The target is a toxin from an unclassified member of the Elusimicrobiota, or possibly one domain of that toxin.

Target sequence: MEHFEFDLKKSHLNEERHGVDLEWAQGFWDVTHVIIPAKNVTGESRFLILAKINGKCHAAVFTRRGEAIRLISCHRADRRLERIYESKVHS

Starting minibinder: MTEAEFVKMLNELIDAYEKGGEAAFDKVINNSPFRDERKFFFRLVKMDFGEPTDPADEEEEDQ

Computed backbone of the complex, before any changes:
């Protein structure tokens, strides 16, 4: 059961800075995507999800808290991240 | 750069940034084969901690 959370202030800031909000980023899970795990020393697991939407690759950062997915940020992916997405999807 | 190299480097840089900030980040990346990728990795690390960067600084102006 997918369960999304996000900070409303961060969502508004993300929309101002990148043109998309964190509700929109939930759509990454509805298309072909690549998830890259990254851990930090505070014990929180963090993930980068890459997805191509409308022909353009995007990246979002999220963490898991129990069964919930907490979205942190999203933006248009640069060429390096796009190459990683394409390699995983088409390999 | 392979996905495995990317994941390993990103995790090391996140760990360094959390422990010692930008200075620790720079020490790690400058002692790695990816020192020329500083802007790319720093942007990702800043995203991972939820701190926004200036949109102009997030634009890809370099390779």

All structures and binding effects described here were predicted by computation, and none was measured in a laboratory.

The V7R/I14E variant was predicted to bind more weakly than the starting design. Both substitutions put charges in place of hydrophobic side chains on the binder's first helix. Neither design could be placed reliably on the target, so no contact explained the difference.

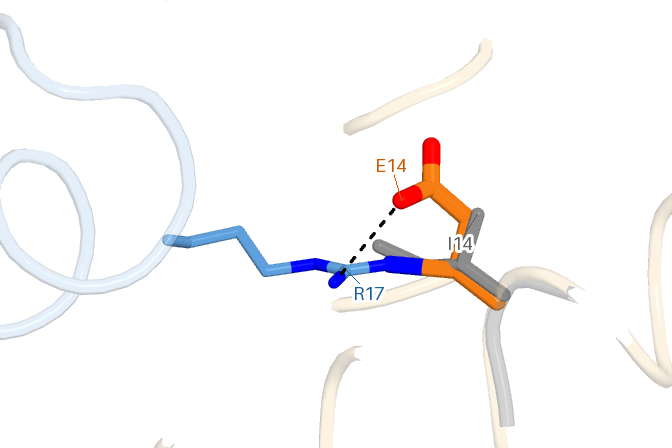
I14E near the target's R17, with the old binder laid onto the new pose, the old side chain in gray, the new one in orange and the target in blue. In every panel, a dashed line is a polar contact in that particular model; the text goes by what most predictions agree on, which may be fewer bonds.

With E37Y/G50P, predicted engagement with the target faded. One binder loop position traded an acid for an aromatic ring, and another traded flexible glycine for rigid proline. The binding position stayed uncertain, leaving the cause unknown.

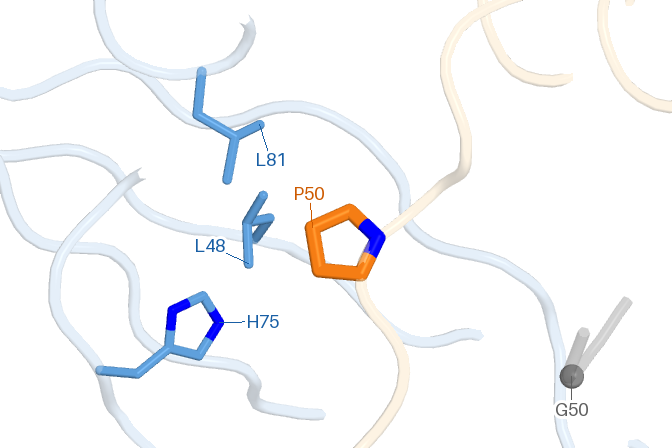
G50P beside the target's L48, H75 and L81, with the old binder laid onto the new pose.

With F40E/Q63D, the binder ranked below the starting design in predicted binding. An acid replaced a phenylalanine in its third helix, and another took the last position of the chain. Again there were no trustworthy contacts to compare.

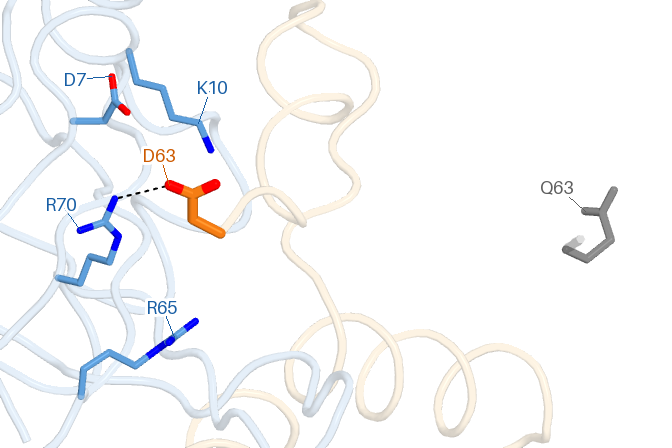
Q63D with the target's D7, K10, R65 and R70, the old binder laid onto the new pose.

Set against F6L/F40Y, the starting design was still expected to be the better binder. These were milder substitutions, a smaller hydrophobic side chain in the first helix and an added hydroxyl in the third. The model still did not settle on a binding position, and both were dropped.

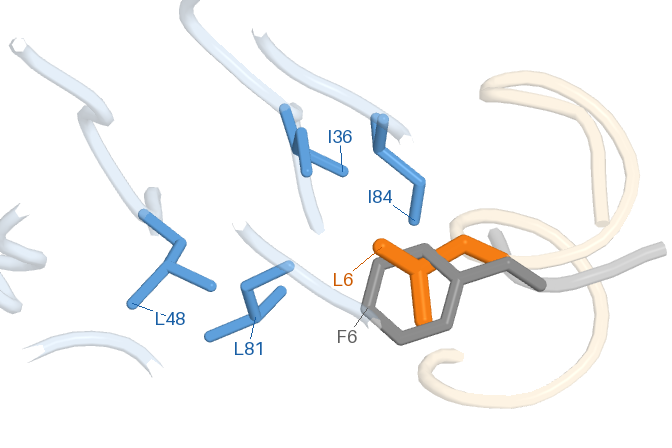
F6L among the target's I36, L48, L81 and I84.

The R43F/E61Y variant was predicted to bind far more strongly and became the best design so far. A well-defined complex now appeared. F43, in the binder's third helix, lay against the target's H18 and H75, while Y61, in the binder's acidic tail, rested on the target's R76 and D78. Aromatic rings can stack with histidines and cover the flat parts of charged side chains, so either substitution could have helped. Having arrived together, neither could be credited alone.

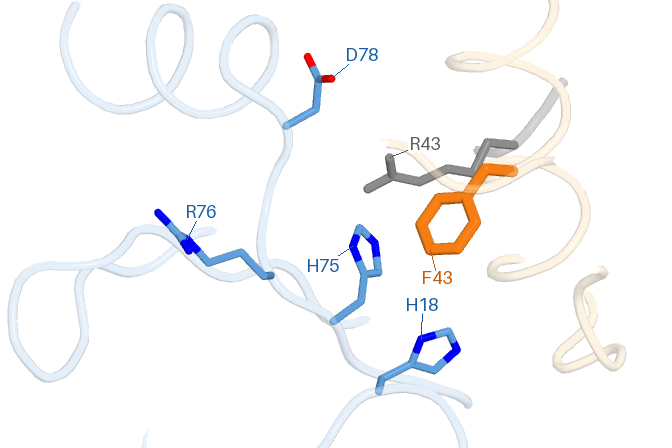
R43F with the target's H18, H75, R76 and D78.

For E58R/D62L, predicted engagement weakened. The binder's E58 had formed a salt bridge with the target's R17, whereas R58 leaned on the target's H18, and the binder's P55 also came away from R17. Position 62 only grazed the target's R76 in either form. The binder gained contacts elsewhere, including a hydrogen bond from Y61 to the target's H75, but turning an acid into a base near an arginine plausibly cost more.

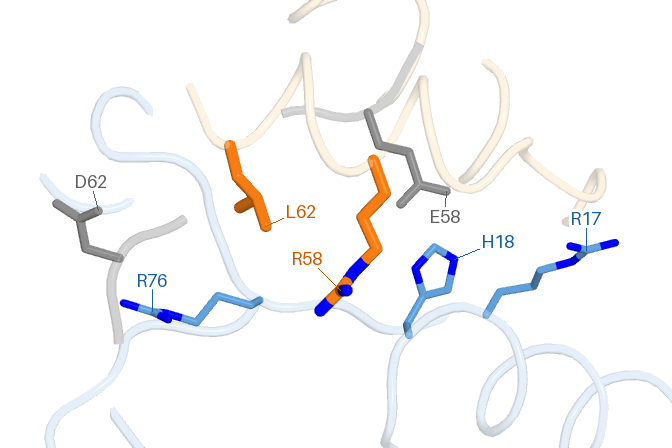
E58R and D62L with the target's R17, H18 and R76.

With I14M/D15K, the binder fell far below the best design so far in predicted binding. Both first-helix positions actually gained contact. M14 settled on the target's A38 and K39, which I14 had only brushed, and K15 reached the target's V41, where D15 had had no lasting partner. However, the binder shifted. Its L44 left the target's L81, and its M47 lost both the target's H18 and a backbone hydrogen bond to S73. The new loop contacts seem to have come at the expense of the third helix's grip.

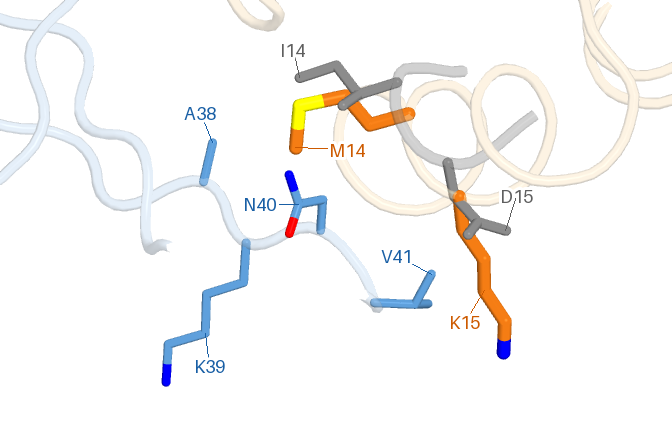
I14M and D15K beside the target's A38, K39, N40 and V41.

Against F43G/E58Y, the best design so far was predicted to be much the better binder. Glycine kept none of F43's contacts with the target's H18 and H75, and it also tends to loosen helices. Y58 reached H75 but gave up the salt bridge to the target's R17. The binder moved, bringing its I14 and E18 onto the target's V41, while its L44 and M47 lost the same contacts as in the previous variant.

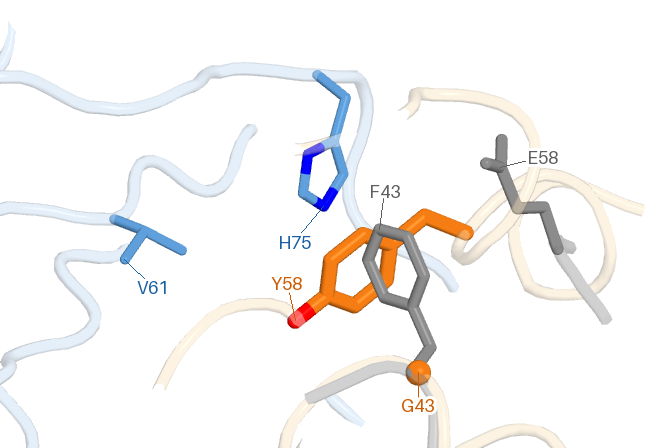
E58Y and F43G with the target's V61 and H75, the old binder laid onto the new pose.

All told, the D15I/P55I variant was predicted to bind far more weakly. I15 gained a hydrophobic contact with the target's V41, but in the binder's tail I55 failed to keep proline's contact with the target's R17. The binder shifted once more, and its M47 came away from the target's H18 and S73. As before, a gain at V41 looked like poor compensation for dislodging M47.

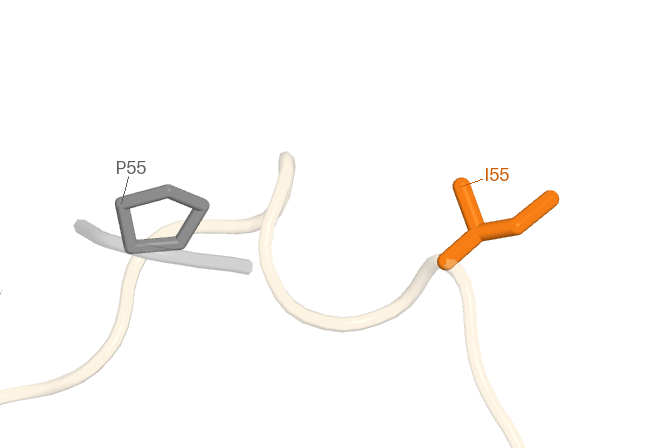
P55I, with the old binder laid onto the new pose and no target residue close enough to draw.

With E3T/N11K, predicted engagement fell sharply, and the binder no longer had a reliable position. Its E3 had lain against the target's I84 and K88 and formed a salt bridge with the lysine, which short, neutral threonine cannot do. Its N11 had touched the target's A38 and hydrogen-bonded to the backbone of K39, where a long, positive side chain may fit poorly. Either substitution could have unseated the first helix.

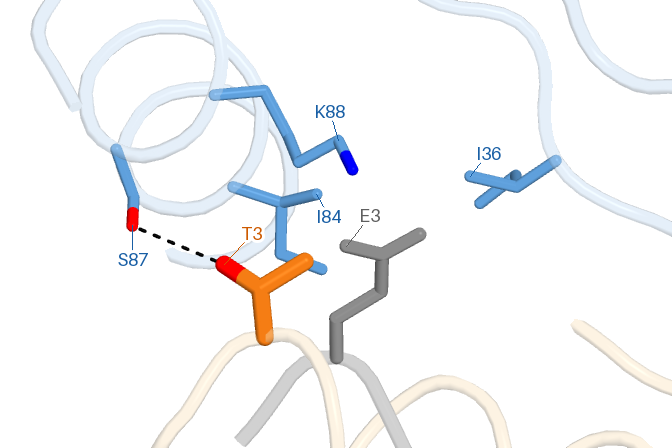
E3T with the target's I36, I84, S87 and K88.

E58D/Q63N placed the binder below the best design so far in predicted binding. Each substitution shortened a side chain by one carbon. D58 only skimmed the target's R17 and H18, without the salt bridge that E58 had made to R17, and the binder's P55 lost that arginine too. Position 63 had no lasting contact either way, so the shorter acid's failure to find a partner here was the likelier cause.

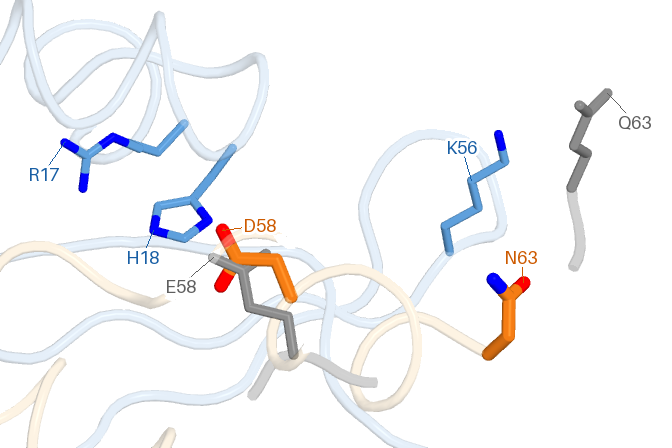
E58D and Q63N with the target's R17, H18 and K56.

Compared with V7L/M47L, the best design so far was expected to bind far better, and the variant could not be placed with confidence. The binder's V7 had only lightly touched the target's I36 and P37. Its M47 had been more involved, fitting against the target's H18, S73 and H75 and making a backbone hydrogen bond to S73. Branched leucine may not fit where flexible methionine did, though extra bulk at position 7 could also have been responsible.

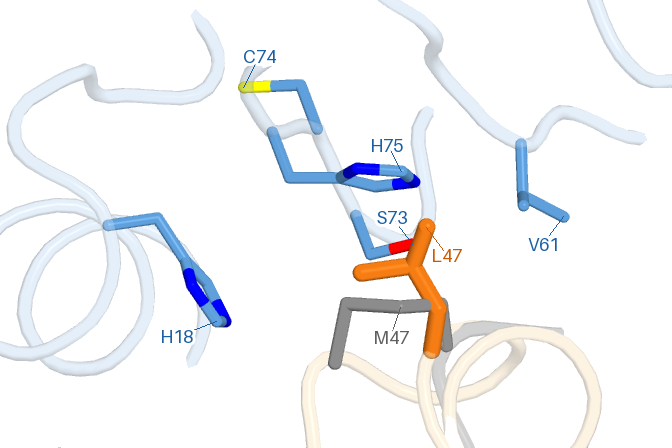
M47L with the target's H18, V61, S73, C74 and H75, the variant laid onto the earlier design's pose.

The K19A/F40L variant was predicted to bind much more weakly, also without a dependable binding position. The binder's K19 had had no steady partner on the target, whereas its F40 had covered the target's D78, R80 and L81. That made F40L the stronger suspect. Leucine is hydrophobic too, but it lacks the broad, flat face that can span a leucine and an arginine.

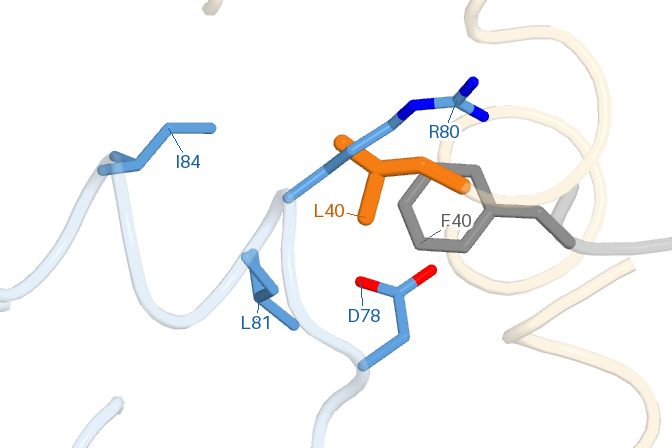
F40L with the target's D78, R80, L81 and I84.

With D48M/P55D, predicted engagement intensified, and this variant became the best design so far. At the end of the binder's third helix, D48 had formed a salt bridge with the target's R46. M48 gave that up but kept the backbone hydrogen bond to R46 and reached a hydrophobic patch made of the target's A38, L48 and V61. In the tail, D55 turned proline's simple contact with the target's R17 into a salt bridge.

Both substitutions made chemical sense, and their shares could not be separated. The binder also added contacts along one target loop, with N11 against K39, F49 against V41 and E18 hydrogen-bonded to the backbone of T42.

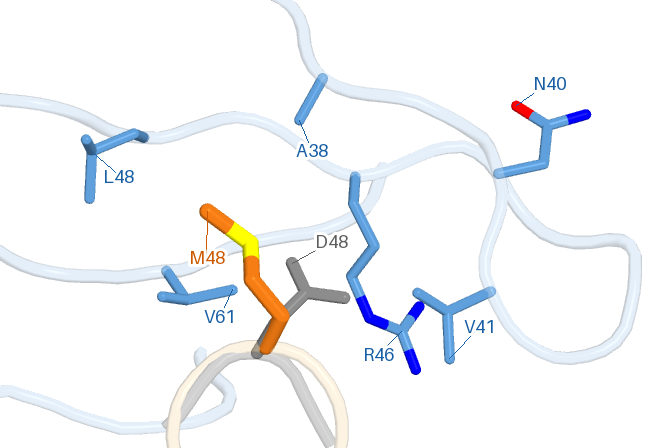
D48M with the target's A38, N40, V41, R46, L48 and V61.

With E58D/E59A, the binder ranked higher in predicted binding and became the best design so far. Its E58 had by now been resting against the target's R17 and H18, but D58 formed a salt bridge with the target's R80 instead. A59 lightly touched the target's D78 and R80, where E59 had made no steady contact. The tail rearranged, with D54 replacing D55 as the salt-bridge partner of the target's R17, and T53 moving its backbone hydrogen bond from R17 to H18.

E58D had been part of a losing variant earlier, so its effect seemed to depend on its neighbors. D55 was now present, and removing the acid at position 59 may have let the tail approach the target's acidic D78.

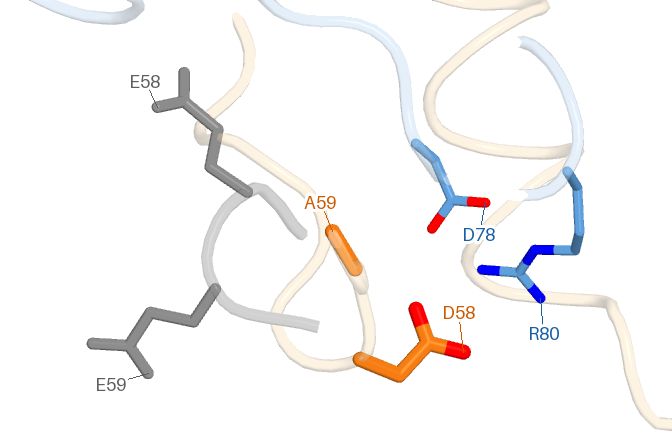
E58D and E59A with the target's D78 and R80, the old binder laid onto the new pose.

Next to T53V/Y61D, the best design so far remained the better predicted binder. V53 only brushed the target's R17 and lacked T53's backbone hydrogen bond to H18. D61 kept none of the tyrosine's contacts with the target's R76, A77 and D78. The binder's D58 also lost its salt bridge to the target's R80, and its E60 lost a backbone hydrogen bond with R79. The tail appeared to have loosened, perhaps because a small acid was a poor replacement for a ring beside D78.

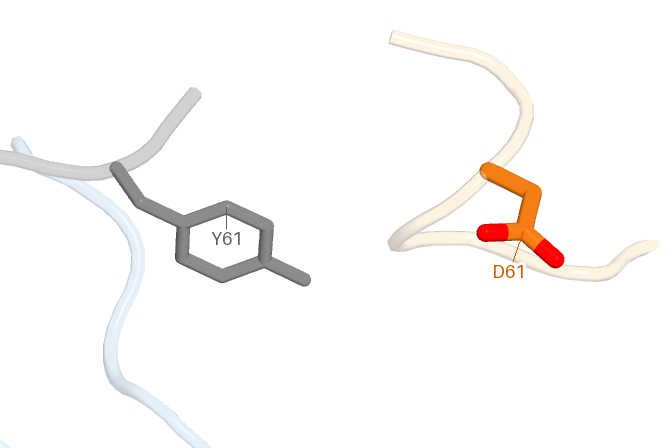
Y61D, with the old binder laid onto the new pose and no target residue close enough to draw.

All told, the E3R/I14V variant was predicted to bind far more weakly, with no clear placement on the target. Arginine put a positive charge where the binder's E3 had paired with the target's K88. The binder's I14 had only skimmed the target's loop from A38 to V41, though trimming it could have affected the binder's own fold. Both variants that removed E3 had fared badly, which pointed to its salt bridge without proving the case.

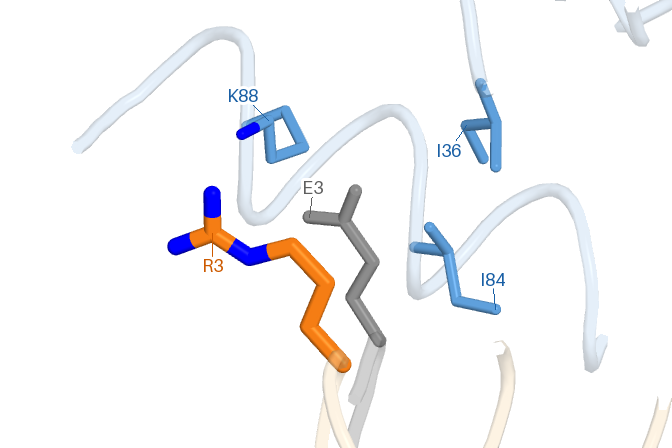
E3R with the target's I36, I84 and K88, the variant laid onto the earlier design's pose.

For E37P/D58F, predicted engagement dropped steeply. The binder's E37 and D58 had both formed salt bridges with the target's R80, and this variant removed the two acids at once. The binder adopted a different arrangement altogether, with P37 against the target's K39 and F58 just reaching V41. Pairing with R80 may have helped to orient it, although proline could also have distorted the loop leading into the third helix.

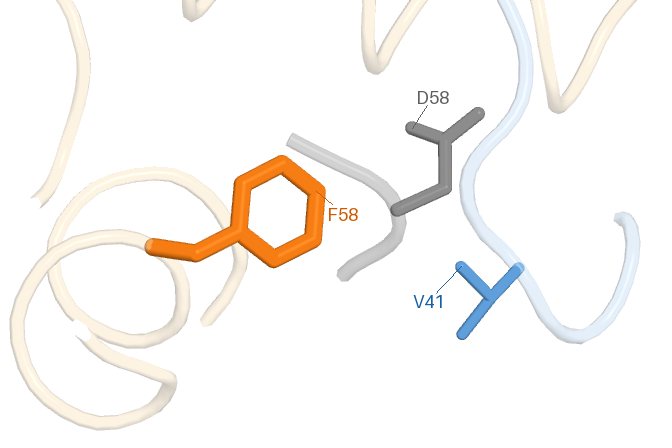
D58F with the target's V41, the old binder laid onto the new pose.

With F43R/D58A, the binder ranked alongside the best design so far in predicted binding, and the substitutions were not kept. R43 still lay against the target's H75 but lost H18, and A58 had no lasting contact. Meanwhile the binder's E37 pressed against the target's R80, and its M47 left H18 for the target's A59 and A60. This tempered earlier impressions. By this stage, the ring at position 43 and the acid at position 58 could be given up together, perhaps because arginine still covered H75 and E37 still attended to R80.

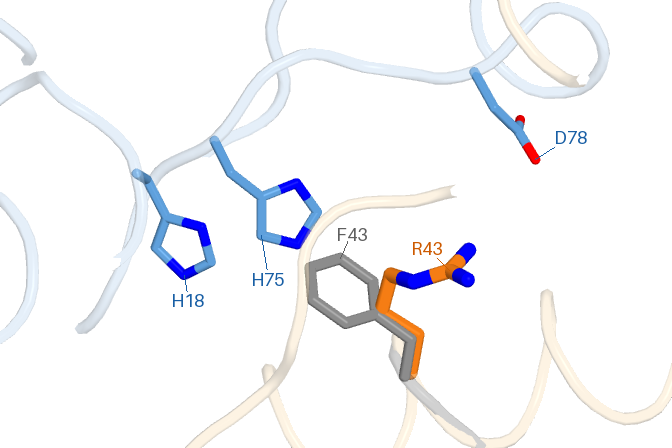
F43R with the target's H18, H75 and D78.

The best design overall carried R43F/D48M/P55D/E58D/E59A/E61Y. It had a confidently modelled interface and was predicted to bind far better than the starting design.

Final sequence: MTEAEFVKMLNELIDAYEKGGEAAFDKVINNSPFRDERKFFFFLVKMMFGEPTDDADDAEYDQ

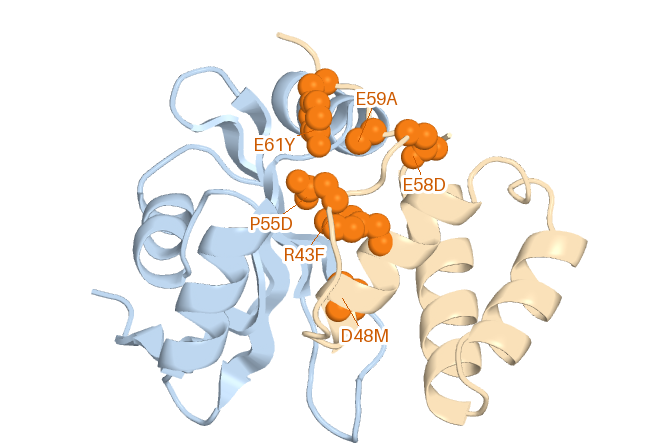
The whole final complex, with the target in pale blue, the binder in pale orange and the side chains that differ from the start as orange spheres.

Because every variant carried two substitutions, the preferences at single positions remain inferences. At the center, the predictions favored a largely hydrophobic third helix on the binder: phenylalanine at 40 over the target's D78, R80 and L81, leucine at 44 against L81, methionine at 47 by H18 and S73, and methionine at 48 by R46 and V61. Position 43 seemed to need a side chain large enough to reach the target's H75, with phenylalanine or, in the late design, arginine serving.

On the binder's first helix, the predictions favored an acid at 3 for the target's K88, phenylalanine at 6 against L48, L81 and I84, and asparagine at 11 for the backbone of K39. In its loops and tail, they favored acids facing the target's R17 and R80, supplied by D54 and by E37 and D58, along with a small neutral residue at 59 and tyrosine at 61 over the target's R76 to D78.

The predictions argued against removing the acid at binder position 3, stripping both acids from the target's R80, or replacing F40 or M47, even with leucine. They also argued against gaining contacts with the target's V41 at the cost of pulling the binder's third helix out of place.